Changing an antibody Fv against a Mahella Smr/MutS family protein

A tryptophan flanked by two aspartates marks the site on our target, an Smr/MutS family protein from Mahella, whose sequence here may be just one domain. It lies in a loop with a second tryptophan, beside strands that carry basic residues. All the structures and outcomes below come from computation, and none has been checked at the bench.

Target: MPEIDLHPEFVDFEDAEYELRDFIRRCRNQRNVKKVRIIHGFGNGSMERLVRQVIEEEGYSAGDYHYDWDNWGATILHL

Starting Fv: VH: EVQLVESGGGLVQPGGSLRLSCAASGFTRSNSAMHWVRQAPGKGLEWVASIMPQYGKTYYADSVKGRFTISADTSKNTAYLQMNSLRAEDTAVYYCARIDRYDDDEYIYWGQGTLVTVSS VL: DIQMTQSPSSLSASVGDRVTITCRASQSIGFELAWYQQKPGKAPKLLIYSADTLESGVPSRFSGSRSGTDFTLTISSLQPEDFATYYCQQLASLLSTFGQGTKVEIK

This is the structural model for those sequences.
């Protein structure tokens, strides 16, 4: 399962948004990739909100993503 | 070697209390959720409670909410389940479970279980 | 809560039979389903994760599949060591839930 870590090493949300959008699009075009993990942390919630916004802008709905049962600072997106 | 070891089970009267421990060792990752799952005699598996120690977040099944408290000591890699106001229906083997992930592999580890019997 | 409806509750089969066990989720869970085997007095053993991915060391006669919210565990040729109880678990919610179990017995 591919993953991207947007957790505190990204101080610029515009860079994180670009990297996340690129990651989702690359993974969606791979036939053997059925889901991805997006690590956003659990802090004040700002990165998590960005992640959900980008996911929905990329055409997914609330039924397509959920928290990772192992790491609650991550979202699993079903492509 | 990855291990989960439960302890603290025993016989207790209704209304009583017990504290279960789940000691973890050998896991690749240090920041993972820890889970308690129980199985009543002759019955299926029921998730009970989970904790994510890094974030101090907890979740409980409705059947135990308000009576059970999950906690963790990260310096000991140990999770705890404080069980208060015990009822006969809490009689079960209590397992702890934890995921370990490495590259493209995922493993869900279970302890051996500890028996809690709530009986007059 | 996401409810997992597992069927059948029990079945009888002979060595060499093809066995199929199903779980249905009450809402979309994506691929977040695990299958377990449990023998009496033992902890559950993981067979399949992510709906269709075989755990390391599990025999290739076990397979999993997904069609929408319907999930299937298949044993292609039942062996004597496969007589056990099988459970599914959804991992899509932090309030995780299990199917009721399927006991596979010798005919």
């Amino acid at each position: 399962m591919p993953e991207i870590d947007l957790h505190p090493e990204f101080v610029d949300f515009e860079d994180a948004e670009y990297e996340l959008r690129d990651f989702i699009r690359r993974c969606r075009n791979q036939r053997n990739v059925k889901k991805v993990r997006i690590i956003h942390g659990f802090g004040n919630g700002s990165m998590e909100r960005l992640v959900r916004q980008v996911i929905e802008e990329e055409g997914y709905s609330a039924g397509d993503y959920h928290y990772d049962w192992d790491n609650w600072g991550a979202t699993i997106l079903h492509l | 070697e990855v291990q989960l070891v439960e302890s603290g089970g025993g016989l207790v009267q209704p209304g009583g209390s017990l504290r279960l421990s789940c000691a973890a060792s050998g896991f690749t990752r240090s920041n993972s959720a820890m889970h308690w799952v129980r199985q009543a005699p002759g019955k299926g598996l029921e998730w009970v409670a989970s904790i994510m120690p890094q974030y101090g977040k907890t979740y409980y099944a409705d059947s135990v909410k308000g009576r059970f408290t999950i906690s963790a000591d990260t310096s000991k890699n140990t999770a705890y389940l404080q069980m208060n106001s015990l009822r006969a229906e809490d009689t079960a083997v209590y397992y702890c479970a934890r995921i370990d992930r490495y590259d493209d592999d995922e493993y869900i580890y279970w302890g051996q279980g500890t028996l809690v019997t709530v009986s007059s | 809560d996401i409810q997992m409806t597992q069927s059948p509750s029990s079945l009888s089969a002979s060595v060499g039979d093809r066995v199929t066990i199903t779980c249905r989720a009450s809402q979309s869970i994506g691929f977040e389903l695990a299958w377990y085997q449990q023998k009496p007095g033992k902890a559950p053993k993981l067979l399949i994760y992510s709906a269709d991915t075989l755990e390391s060391g599990v025999p290739s006669r076990f397979s999993g599949s997904r069609s929408g919210t319907d999930f299937t565990l298949t044993i292609s040729s039942l062996q004597p060591e496969d007589f056990a109880t099988y459970y599914c678990q959804q991992l899509a919610s932090l309030l995780s839930t299990f199917g009721q179990g399927t006991k596979v017995e010798i005919k």

Numbering runs sequentially along each chain. At the outset, the target's W69 lies among heavy-chain H35 and I99 and light-chain L91, L94 and S96, while CDR-H2 covers W72. Heavy-chain CDR-H1 and CDR-H3 meet the target's D70, and the light chain faces its K34, K35, H66 and H78. Each step is compared with the template, meaning the best design so far.

1. Light-chain E32Q makes the modelled interaction much weaker. The CDR-L1 glutamate forms a salt bridge with target K35 and rests against H66 and H78. With glutamine, the model cannot place the antibody reliably. The two side chains are nearly the same shape, so the missing negative charge is the likely cause, and E32 stays.

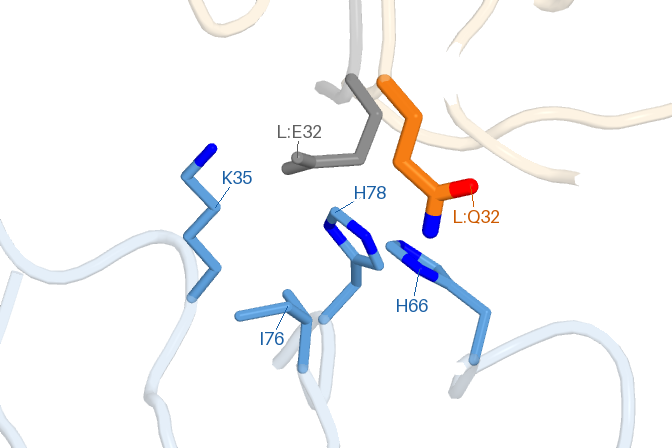
Light-chain E32Q, overlaid on the earlier pose near target K35, H66, I76 and H78, with the old side chain gray, the new one orange and target residues blue. These views use one predicted model apiece and draw its polar contacts as dashes; the text follows the consensus of the predictions, so the two can differ.

2. Heavy-chain S32F with light-chain L91P gives a design far less likely to bind, by the model. In the template, the serine hydrogen-bonds to target D70 and the leucine touches W69; the variant has no dependable pose. Phenylalanine cannot make that hydrogen bond, and proline may distort the CDR-L3 backbone, but we cannot apportion the blame. Both are dropped.

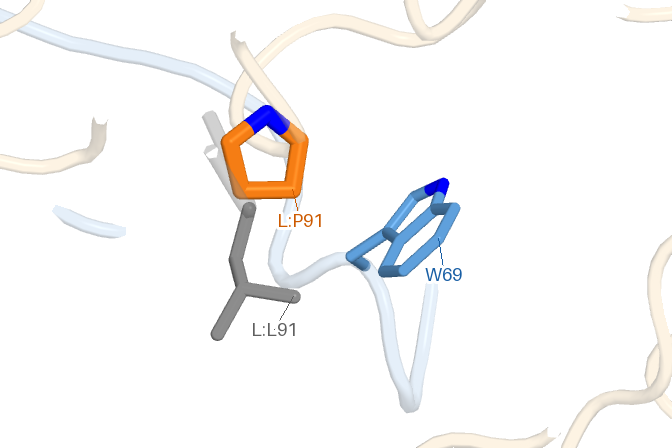
Light-chain L91P beside target W69.

3. With heavy-chain S50Y and light-chain F31Q, predicted affinity is much lower. The small CDR-H2 serine sits against target W72, where a tyrosine may not fit. The phenylalanine lies against K34 and H78 and makes a backbone hydrogen bond to H78. The variant's placement is too uncertain to show which contacts suffer, and neither replacement is kept.

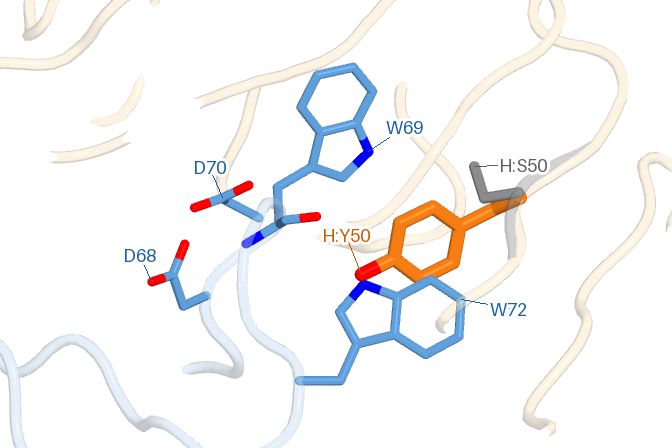
Heavy-chain S50Y, overlaid on the earlier pose, with target D68, W69, D70 and W72.

4. Heavy-chain R101V is expected to hurt. This CDR-H3 arginine forms salt bridges with target D68 and D70, although it also lies close to the like-charged R37. Valine removes attraction and repulsion together, and no trustworthy pose remains. Pairing with the aspartates apparently outweighs the awkward neighbour, so the arginine stays.

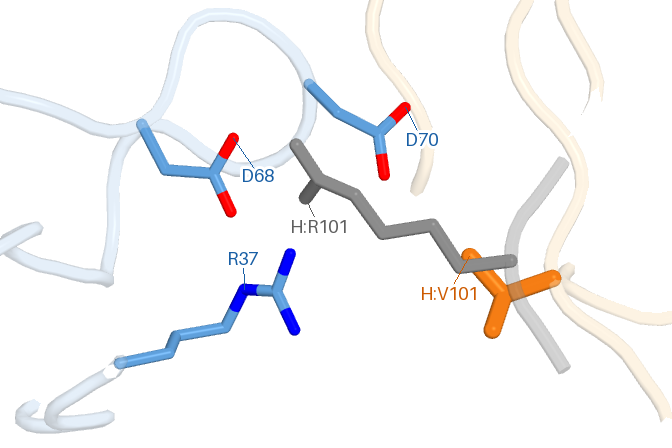
Heavy-chain R101V with target R37, D68 and D70.

5. Heavy-chain S32Y, light-chain G30F and light-chain T53D together make the modelled interaction stronger. The tyrosine trades serine's hydrogen bond to target D70 for packing against D70 and N71. Where glycine only grazed H78, phenylalanine now covers G63, D64 and H78, while light-chain F31 stops packing against H78 and A92 eases away from H66. The aspartate has no lasting contact, and the threonine had only brushed K34. Added aromatic surface is a plausible explanation, though no replacement is tested alone. All three enter the template.

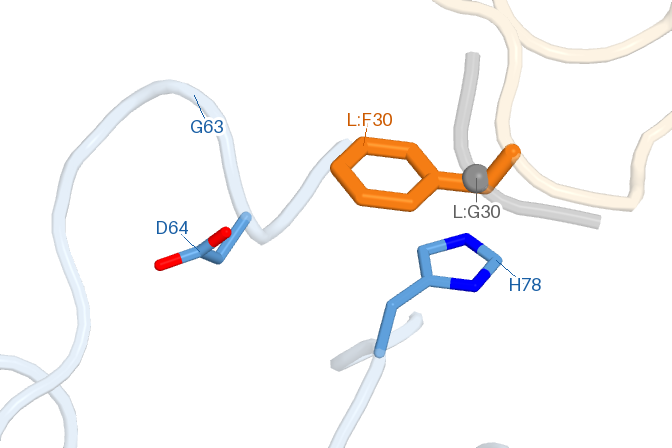
Light-chain G30F with target G63, D64 and H78.

6. Predicted affinity is higher with heavy-chain N31D and Y107F. Neither original residue touches the target steadily; afterwards D31 just reaches N71 and F107 still makes no regular contact. The differences lie elsewhere in the heavy chain: H35 gains a hydrogen bond to target D70, M52 reaches F42, and E106 forms a salt bridge with R37. Meanwhile R29 loses its salt bridge to D70, and Y32 loosens from D70 and N71. Any benefit seems indirect, perhaps a resettling of the loops. Both replacements are carried forward.

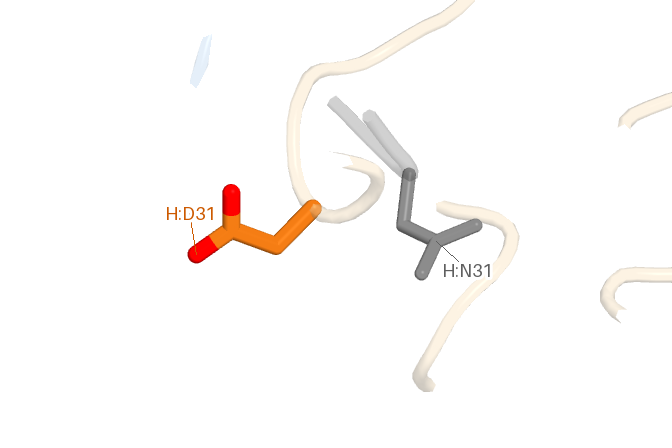
Heavy-chain N31D, with no target residue near enough to be drawn.

7. Light-chain L91T is expected to help. Leucine and threonine both lie against target W69, so the contacts do not explain the gain. The shorter, more polar side chain may simply sit more comfortably beside the indole ring. T91 joins the template.

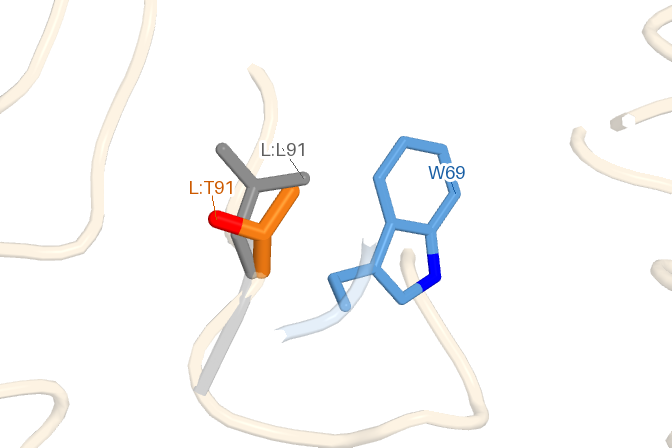
Light-chain L91T next to target W69.

8. Combining heavy-chain S50G, heavy-chain I99V and light-chain A92K leaves the modelled interaction far weaker. Glycine all but loses the serine's contact with target W72, whereas valine keeps the isoleucine's contact with D70. Lysine leans on H66 and makes a backbone hydrogen bond to it, where alanine hardly touched. Heavy-chain Y32 regains N71, but H35 loses its hydrogen bond to D70. Thinner packing around the tryptophan loop may cost more than the new contacts return. The set is discarded.

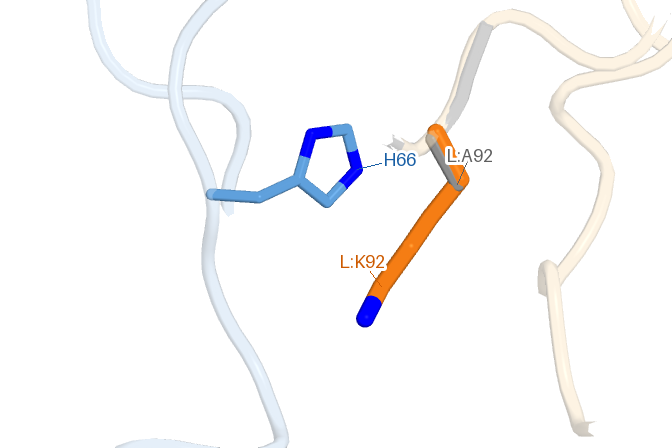
Light-chain A92K with target H66.

9. Light-chain F31D makes the design more likely to bind, by the model. The phenylalanine rests against target K34, whereas aspartate forms salt bridges with both K34 and K35. Neighbouring light-chain E32 packs less against K35 but gains a hydrogen bond to H78, and heavy-chain W47 slips off W69. A carboxylate appears to suit these lysines better than a ring does. Since the ring is dispensable here, suspicion in step 3 shifts toward S50Y, although glutamine lacks aspartate's charge. D31 is adopted.

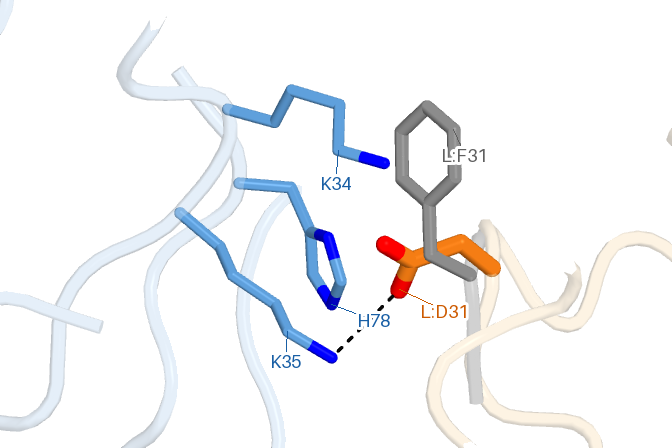
Light-chain F31D with target K34, K35 and H78.

10. Heavy-chain Y32K and S50R, together with light-chain F30T, are expected to hurt badly. Lysine only skims target D70, much as tyrosine did. Arginine keeps the contact with W72, adds packing on W69 and hydrogen-bonds to the W69 backbone. Threonine hydrogen-bonds to H78 but gives up phenylalanine's reach to G63, D64 and H66. Heavy-chain W47 and I99 gain contact with W69, yet A33 loses both its backbone hydrogen bond to D70 and its contact with W72. The long arginine may be prying the loop out of place, though the other replacements could contribute. The template stands.

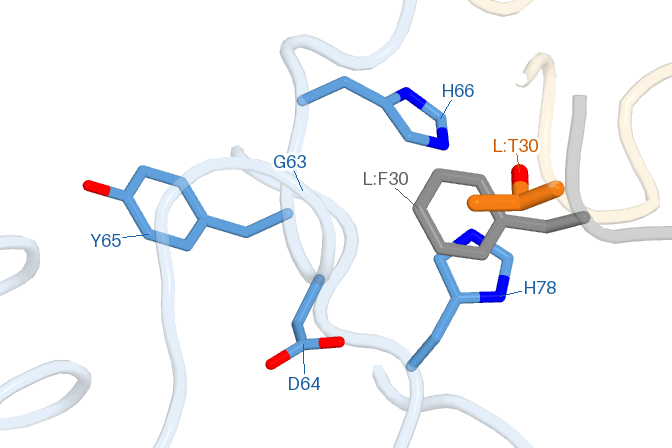
Light-chain F30T with target G63, D64, Y65, H66 and H78.

11. Heavy-chain A33H lowers predicted affinity. Alanine makes a backbone-to-backbone hydrogen bond with target D70 and fits against D70 and W72. Histidine hydrogen-bonds to D70, including its backbone, and touches N71, but the backbone pairing and the W72 contact go. Despite extra packing elsewhere on W69 and D70, the salt bridges from heavy-chain E106 to R37 and light-chain D52 to K34 break. The larger side chain probably shifts the fit, and alanine is retained.

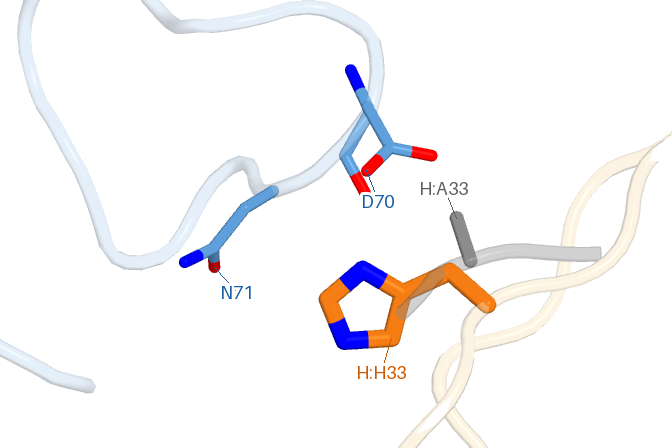
Heavy-chain A33H with target D70 and N71, the old binder overlaid on the new pose.

12. Light-chain D52G leaves predicted affinity about the same. The CDR-L2 aspartate forms a salt bridge with target K34, and glycine offers no steady contact in return. That bridge seems to matter little, perhaps because light-chain D31 already pairs with the same lysine. With nothing gained, the template keeps D52.

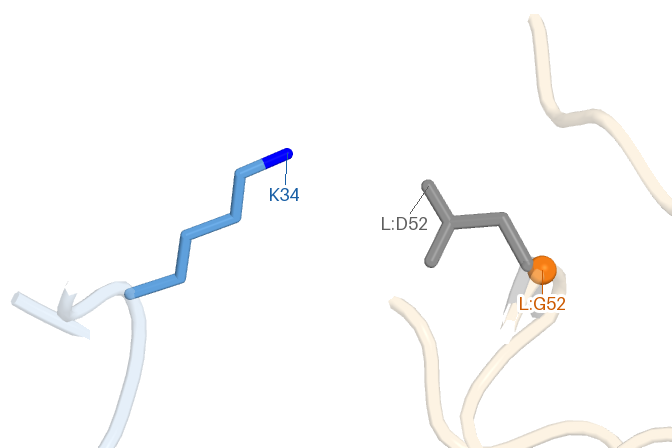
Light-chain D52G near target K34.

13. The modelled interaction hardly changes with heavy-chain M52L. Leucine preserves methionine's packing against target N71 and W72 and also reaches F42. Heavy-chain W47 touches W69 again and light-chain A92 makes a backbone hydrogen bond to H66, while heavy-chain E106 loses its salt bridge to R37. Either hydrophobic side chain seems adequate on this aromatic surface, and methionine remains.

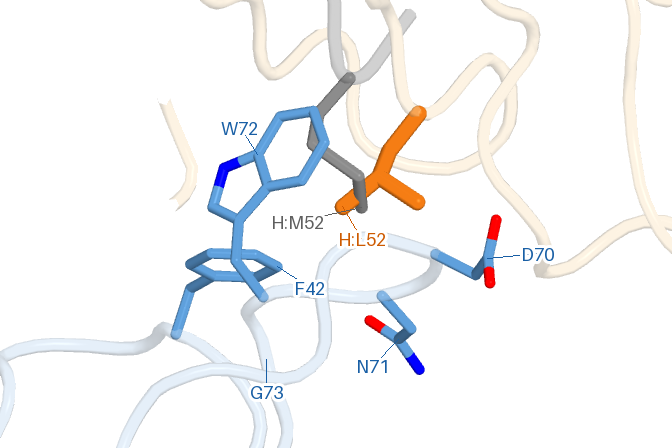
Heavy-chain M52L with target F42, D70, N71, W72 and G73.

14. Heavy-chain I51L is expected to make little difference. Both isomers sit at the fringe of target W72, so changing the branching has little interface to act on. The template is unaltered.

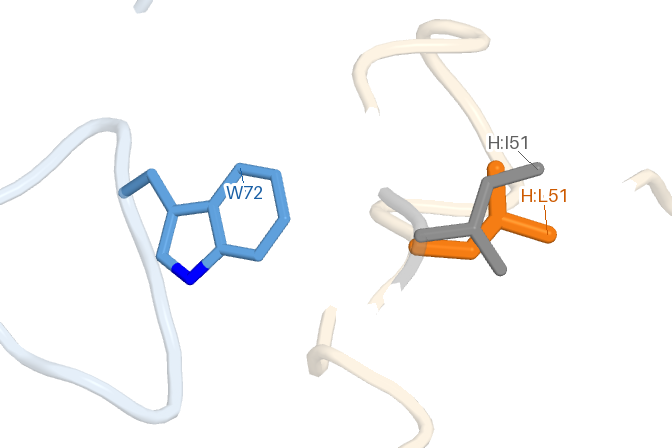
Heavy-chain I51L near target W72.

15. With heavy-chain Y59F and light-chain F30I, the design is about as likely to bind, by the model. Phenylalanine lies against target W72 just as tyrosine does, suggesting that the hydroxyl adds little. Isoleucine keeps D64 and H78 but loses G63 and H66, so a smaller hydrophobic group may suffice there, unless the two replacements offset each other. Neither is taken up.

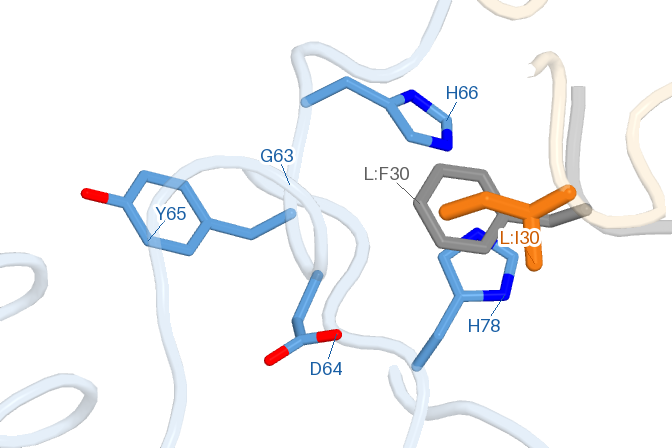
Light-chain F30I with target G63, D64, Y65, H66 and H78.

The best design overall is the template from step 9, with a confidently modelled interface and much higher predicted affinity than the starting Fv. It carries heavy-chain N31D, S32Y and Y107F, and light-chain G30F, F31D, T53D and L91T.

Final Fv: VH: EVQLVESGGGLVQPGGSLRLSCAASGFTRSDYAMHWVRQAPGKGLEWVASIMPQYGKTYYADSVKGRFTISADTSKNTAYLQMNSLRAEDTAVYYCARIDRYDDDEFIYWGQGTLVTVSS VL: DIQMTQSPSSLSASVGDRVTITCRASQSIFDELAWYQQKPGKAPKLLIYSADDLESGVPSRFSGSRSGTDFTLTISSLQPEDFATYYCQQTASLLSTFGQGTKVEIK

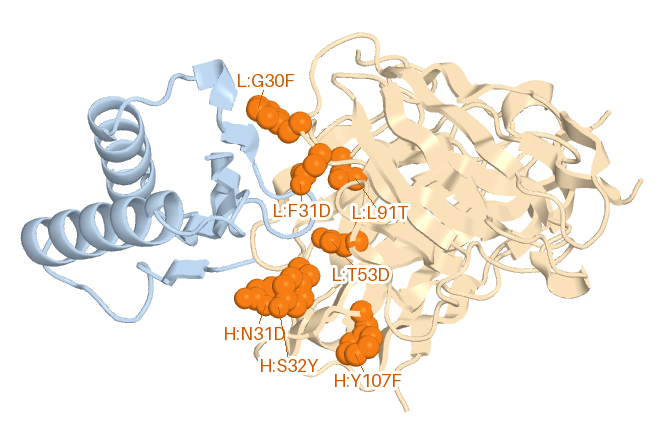
The whole final complex, with the target pale blue, the binder pale orange and the side chains that differ from the start as orange spheres.

For this target, the predictions favor matching charge to each side of the site. The target's K34 and K35 want carboxylates at light-chain 31 and 32, with the one at 52 apparently optional. The target's D68 wants arginine at heavy-chain 101, while heavy-chain E106 pairs with the nearby R37.

Around the target's W69, D70 and W72, the predictions favor a close fit: alanine at heavy-chain 33 with its backbone paired to D70, histidine at 35, serine at 50, methionine or leucine at 52 and an aromatic ring at 59, along with threonine at light-chain 91 and leucine at 94. A sizeable hydrophobic residue at light-chain 30 suits the patch around target D64 and H78.

By the same predictions, avoid removing the charge from light-chain E32 or heavy-chain R101, and avoid histidine's bulk at heavy-chain 33. Be wary too of proline at light-chain 91 and of resizing heavy-chain S50, although those changes fare badly only in combinations that leave the culprit uncertain.